Biochemist: The target is bacterial 2-amino-4-hydroxy-6-hydroxymethyldihydropteridine pyrophosphokinase: MPVVYLGIGSNLGIREDNCLMAISLLEENGLKITKRSAMHETTPWGVRDQPKFINMAIEAETDISPLELLLLIKKIEGDMGRQPAVKWGPRVIDIDILLYGDMLLCEADLTIPHPLMQEREFVLRALSEIAPDIMHPVLGKTMKELFDAIAAVPEGQRGKK

The starting binder is a nanobody, numbered sequentially rather than by an antibody scheme: EVQLVESGGGVVQPGRSLRLSCAASGFTISDYSMHWVRQAPGKGLEWIGNIGWTGIIIYNPSLKSLVTISRDDSTNTLYLQMNSLRAEDTAIYYCARAPRGDGFSLRPFELFDYWGKGTLVTVSS

Where does it sit?

Structural biologist: Its CDR2 lies against the target's Gln118, Glu119 and Leu139, while CDR3 reaches target Trp45, Asp96, His114, Arg120 and Phe122. All structures and shifts in binding here are computed, not measured.

Biochemist: Is there any binding benefit from L106H?

Structural biologist: Yes, a predicted benefit, so this becomes the parent sequence. In CDR3, Leu106 rests on target Asp96 and His114 and hydrogen-bonds to both through its backbone. Histidine only grazes them, so these contacts don't explain the gain.

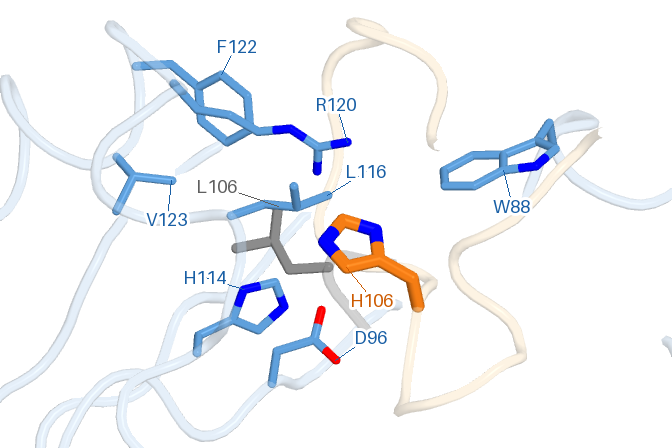
L106H, with the old side chain gray, the new one orange, and target residues including Asp96 and His114 blue. Here and below, any dashes link polar atoms that lie close in one sampled model; the text follows the consensus of the predictions, so the two can differ.

Biochemist: Does G103L/P108L help or hurt?

Structural biologist: It helps in the prediction, and both CDR3 changes carry forward. Leu103 keeps glycine's backbone hydrogen bond to target Arg120, while position 108 trades target Asp109 for Pro115. Binder Phe104 also gains target Leu116 and Met117. Better nonpolar packing may be responsible, though neither change can be credited alone.

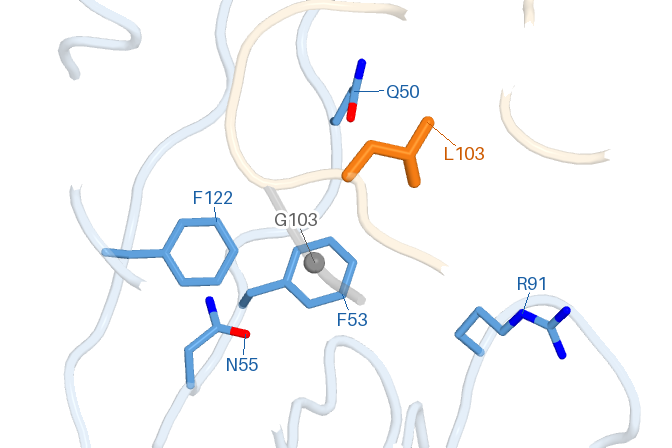
G103L near target Phe53, Asn55 and Phe122.

Biochemist: Following F104N, how does the binder compare with the parent sequence?

Structural biologist: It is predicted to bind worse. Phe104 fills a largely hydrophobic target pocket that includes Leu98, Leu116, Phe122 and Val123. The small, polar asparagine turns to target Trp88 and Arg91 instead, and its hydrogen bond to Arg91 apparently cannot repay the lost burial.

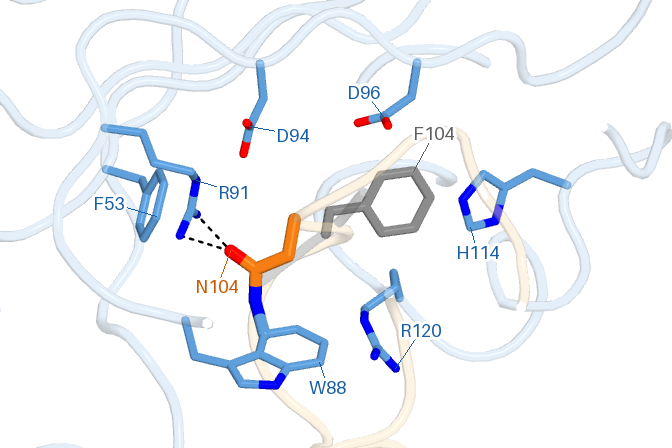
F104N with target Trp88, Arg91 and Asp96.

Biochemist: Any benefit from F104L/R107A?

Structural biologist: No predicted benefit, no harm, so the parent sequence stays. Leu104 retains part of the pocket, including target Leu116 and Phe122. In CDR3, Arg107 only brushes target Lys74, whereas alanine meets Asp109. Leucine seems an adequate filler, although the two effects could offset each other.

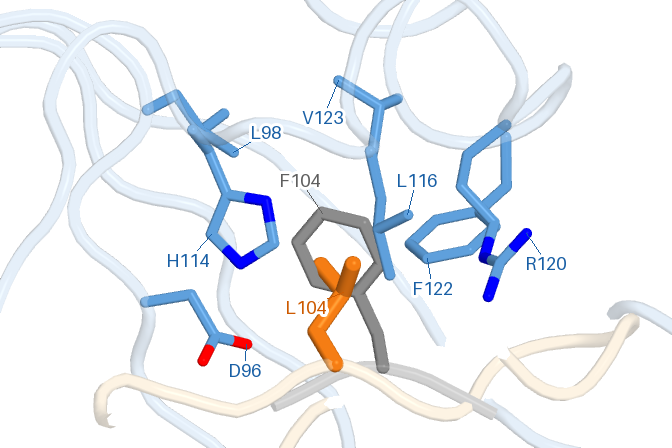
F104L among target Asp96, His114, Leu116 and Phe122.

Biochemist: Does G52K/R107K help or hurt?

Structural biologist: It hurts predicted binding badly, and there is no reliable placement of the binder to interpret. Gly52 in CDR2 sits just off target Glu119, so lysine might crowd that spot, but its effect can't be separated from that of R107K.

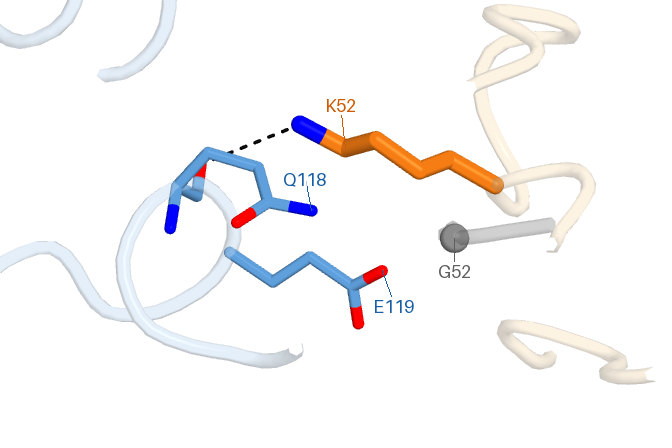
G52K beside target Gln118 and Glu119.

Biochemist: How does G52D compare with the parent sequence?

Structural biologist: It binds comparably in the model and isn't kept. Aspartate gains a hydrogen bond to target Gln118, but brings its negative charge close to Glu119, which loses hydrogen bonds to binder Trp53 and Thr54. Gain and loss plausibly cancel.

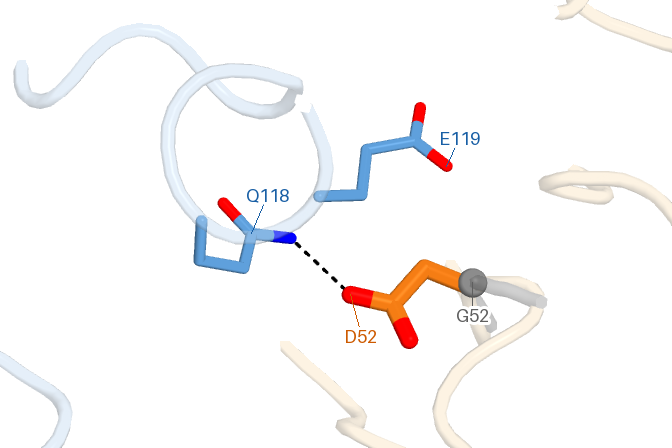
G52D beside target Gln118 and Glu119.

Biochemist: Any benefit from G52D/R100D?

Structural biologist: None, it's a predicted liability. Asp52 makes the same trade as before. In CDR3, Arg100 lies on target Trp45 and hydrogen-bonds to the backbone of Gln157 and Arg158, while the shorter aspartate hardly reaches the target. Since G52D alone is neutral, R100D is the likely cause.

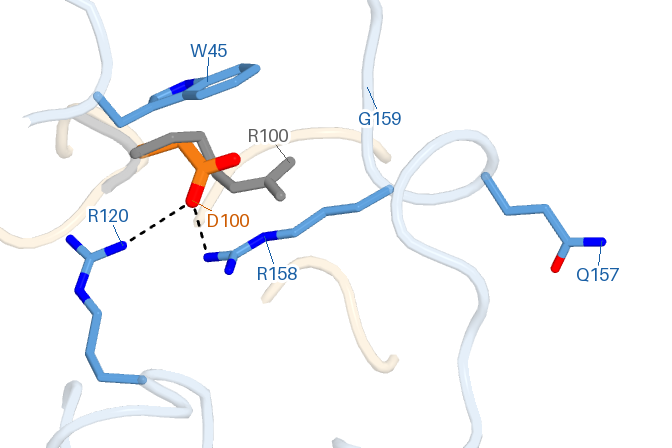
R100D with target Trp45, Gln157 and Arg158.

Biochemist: Does F104Y/R107E help or hurt?

Structural biologist: It hurts, by the prediction, even though Glu107 forms a salt bridge with target Lys74. Tyr104 shifts toward target Gly7, Ile8 and Asp94, giving up Leu98, His114 and Leu116. Its hydroxyl may fit the pocket poorly, but this variant doesn't isolate that.

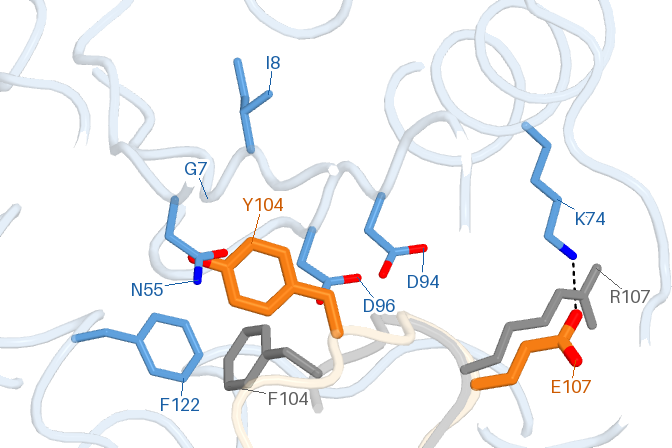
F104Y/R107E with target Gly7, Ile8, Lys74 and Asp94.

Biochemist: How does the binder fare after I58V/F104V?

Structural biologist: It is expected to bind worse than the parent sequence. In CDR2, Val58 keeps target Leu139 but loses Gln118. Val104 reaches only Asp96 and His114 in the target pocket. Both side chains shrink, and either loss of packing could matter.

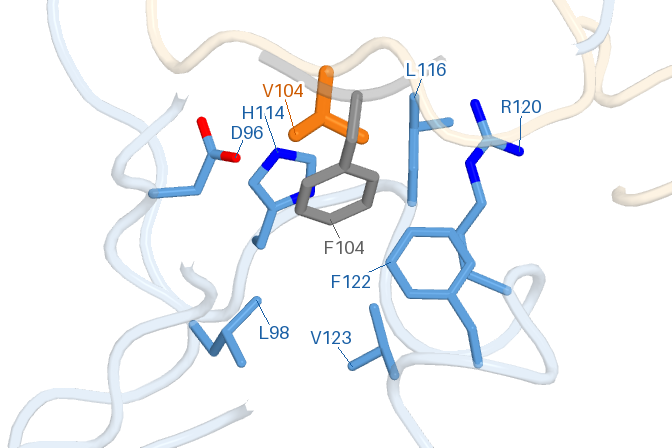
F104V with target Asp96, His114 and Phe122.

Biochemist: Is anything gained from W53Q/G101M?

Structural biologist: No, modelled binding weakens. Trp53 in CDR2 hydrogen-bonds to target Glu119 and spreads over Ile150, Val153, Gln157 and Arg158, whereas glutamine keeps only a backbone bond to Glu119. In CDR3, Met101 preserves glycine's backbone bond to target Arg120 and adds Trp88. Losing the broad indole surface is the likelier cost.

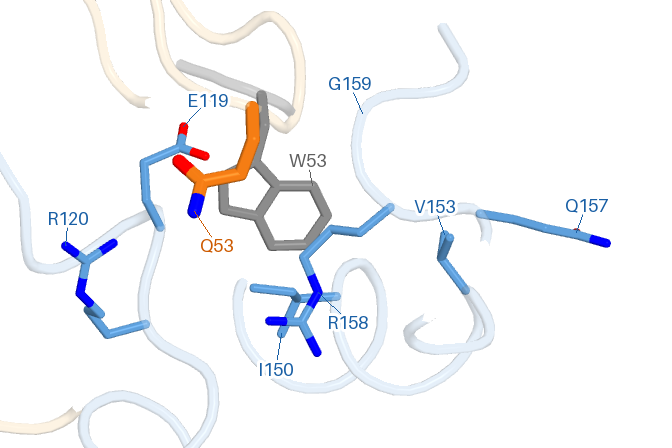
W53Q with target Glu119, Ile150 and Val153.

Biochemist: Does N50Y/G101M help or hurt?

Structural biologist: It hurts greatly in the prediction. Met101 behaves as before. Asn50 in CDR2 scarcely meets the target, while tyrosine hydrogen-bonds to target Gln118 and presses on Glu119. Binder Thr54 loses contacts with that glutamate, suggesting that the added bulk unsettles the loop.

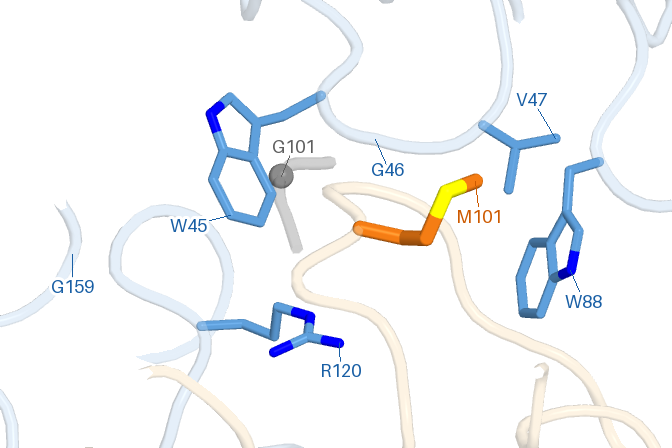
G101M near target Trp45, Trp88 and Arg120.

Biochemist: Where does S33K leave the binder relative to the parent sequence?

Structural biologist: Its predicted binding is far worse. Ser33 in CDR1 lightly touches target Leu116. With lysine, no dependable pose emerges, so I can only suspect that a long, charged side chain doesn't fit beside that leucine.

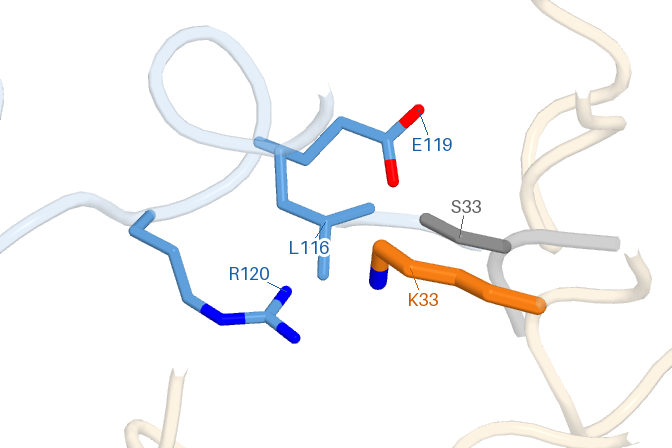
S33K near target Leu116, Glu119 and Arg120.

Biochemist: Any benefit from L103G/H106L?

Structural biologist: None, restoring these starting residues is a computed liability. Gly103 lacks leucine's backbone bond to target Arg120. Leu106 adds contact with target Ile73 but cannot make the hydrogen bond that histidine now offers to the backbone of Ile95. Either missing bond could contribute.

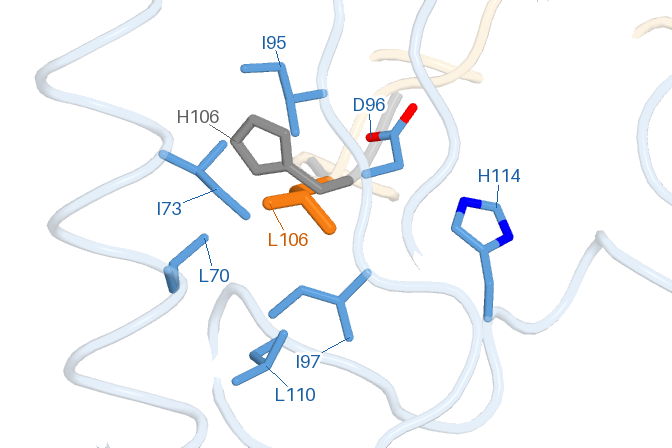
H106L with target Leu70, Ile73, Ile95 and Asp96.

Biochemist: Does P99L/F104L help or hurt?

Structural biologist: It helps predicted binding, and this variant becomes the parent sequence. In CDR3, Leu99 keeps proline's backbone bond to target Arg120 and adds packing against Trp45 and Trp88, good partners for an aliphatic side chain. Leu104 covers less of the pocket but holds target Phe122 and Val123. The earlier neutral result with F104L/R107A points toward Leu99 as the source of the gain, without proving it.

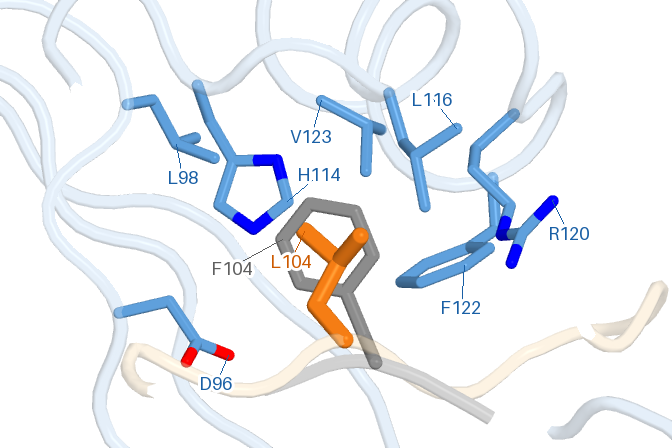
F104L with target Asp96, His114, Phe122 and Val123.

Biochemist: Following I56V, how does the binder compare?

Structural biologist: It binds worse than the parent sequence in the model. Ile56 in CDR2 spans target Gln118 and Leu139, but valine reaches only Leu139. Binder Thr54 also loses its hold on target Glu119, so the extra carbon may help seat the loop.

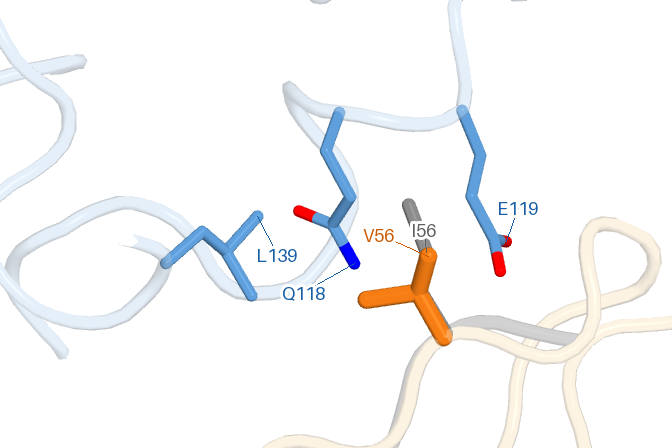
I56V with target Gln118, Glu119 and Leu139.

Biochemist: Any binding benefit from G101N/L104H?

Structural biologist: None, it's predicted to be a severe liability. Asn101 touches target Trp45 but loses the backbone bond to Arg120. His104 keeps target Phe122 while exchanging Asp96, His114 and Val123 for Phe53 and Asp94. A polar residue again seems ill-suited to the pocket, though both changes may share the blame.

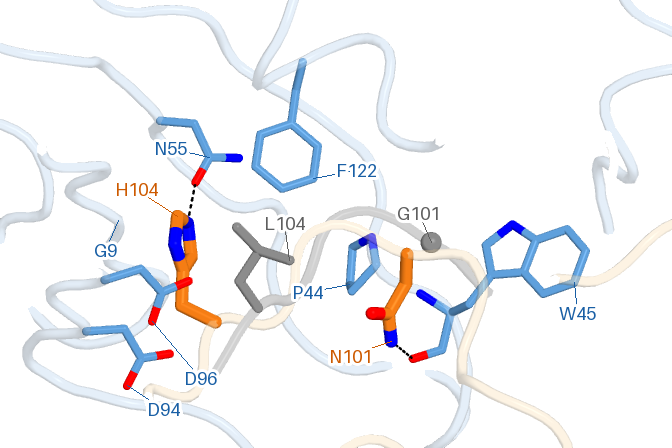
G101N/L104H with target Trp45, Asp94, Asp96 and Phe122.

Biochemist: Does T54Y/E110Q help or hurt?

Structural biologist: It hurts computed binding sharply. Thr54 hydrogen-bonds to target Glu119 through both backbone and side chain, while tyrosine reaches Ile150 and the backbone of Gln118 instead. Binder Trp53 loses a bond to target Glu119 too. Position 110 in CDR3 keeps its backbone bond to target Trp88, so suspicion falls on the bulky tyrosine.

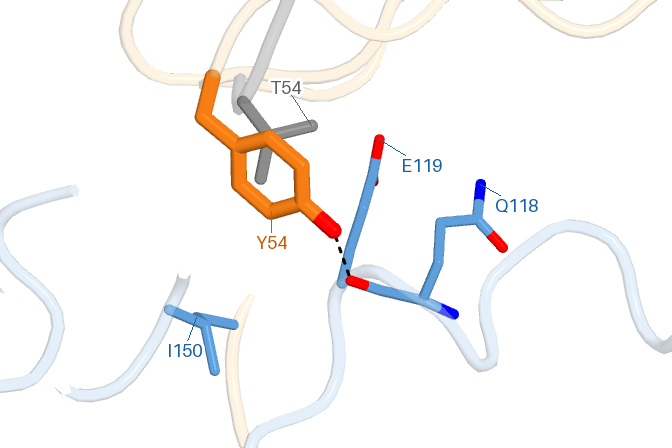
T54Y with target Gln118, Glu119 and Ile150.

Biochemist: Which design comes out best overall?

Structural biologist: The one carrying P99L/G103L/F104L/L106H/P108L, with a confidently modelled interface and far better predicted binding than the start: EVQLVESGGGVVQPGRSLRLSCAASGFTISDYSMHWVRQAPGKGLEWIGNIGWTGIIIYNPSLKSLVTISRDDSTNTLYLQMNSLRAEDTAIYYCARALRGDLLSHRLFELFDYWGKGTLVTVSS

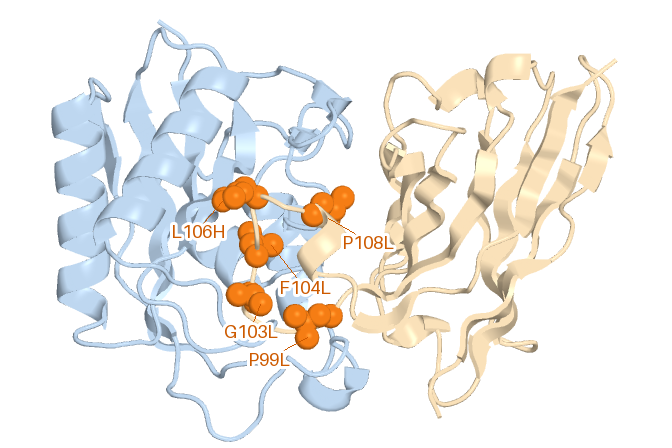
The final complex, with the target pale blue, the binder pale orange and side chains that differ from the start as orange spheres.

Biochemist: So what does this target want from a binder?

Structural biologist: The predictions favor a CDR2 that holds target Glu119 through the broad ring of Trp53 and the small, polar Thr54, with Ile56 and Ile58 covering target Leu139. In CDR3, they favor leucine at 99 against target Trp45 and Trp88, a long Arg100, and leucine or phenylalanine at 104 by target Phe122. They also favor His106, which in the final model hydrogen-bonds to target Glu77, the pairing of Leu103 with Leu108, and intact backbone bonds to target Arg120.

They disfavor lysine at binder position 33 and valine at 56. Mostly on the evidence of paired changes, they also argue against polar or undersized residues at 104 and added bulk at 50, 52 or 54.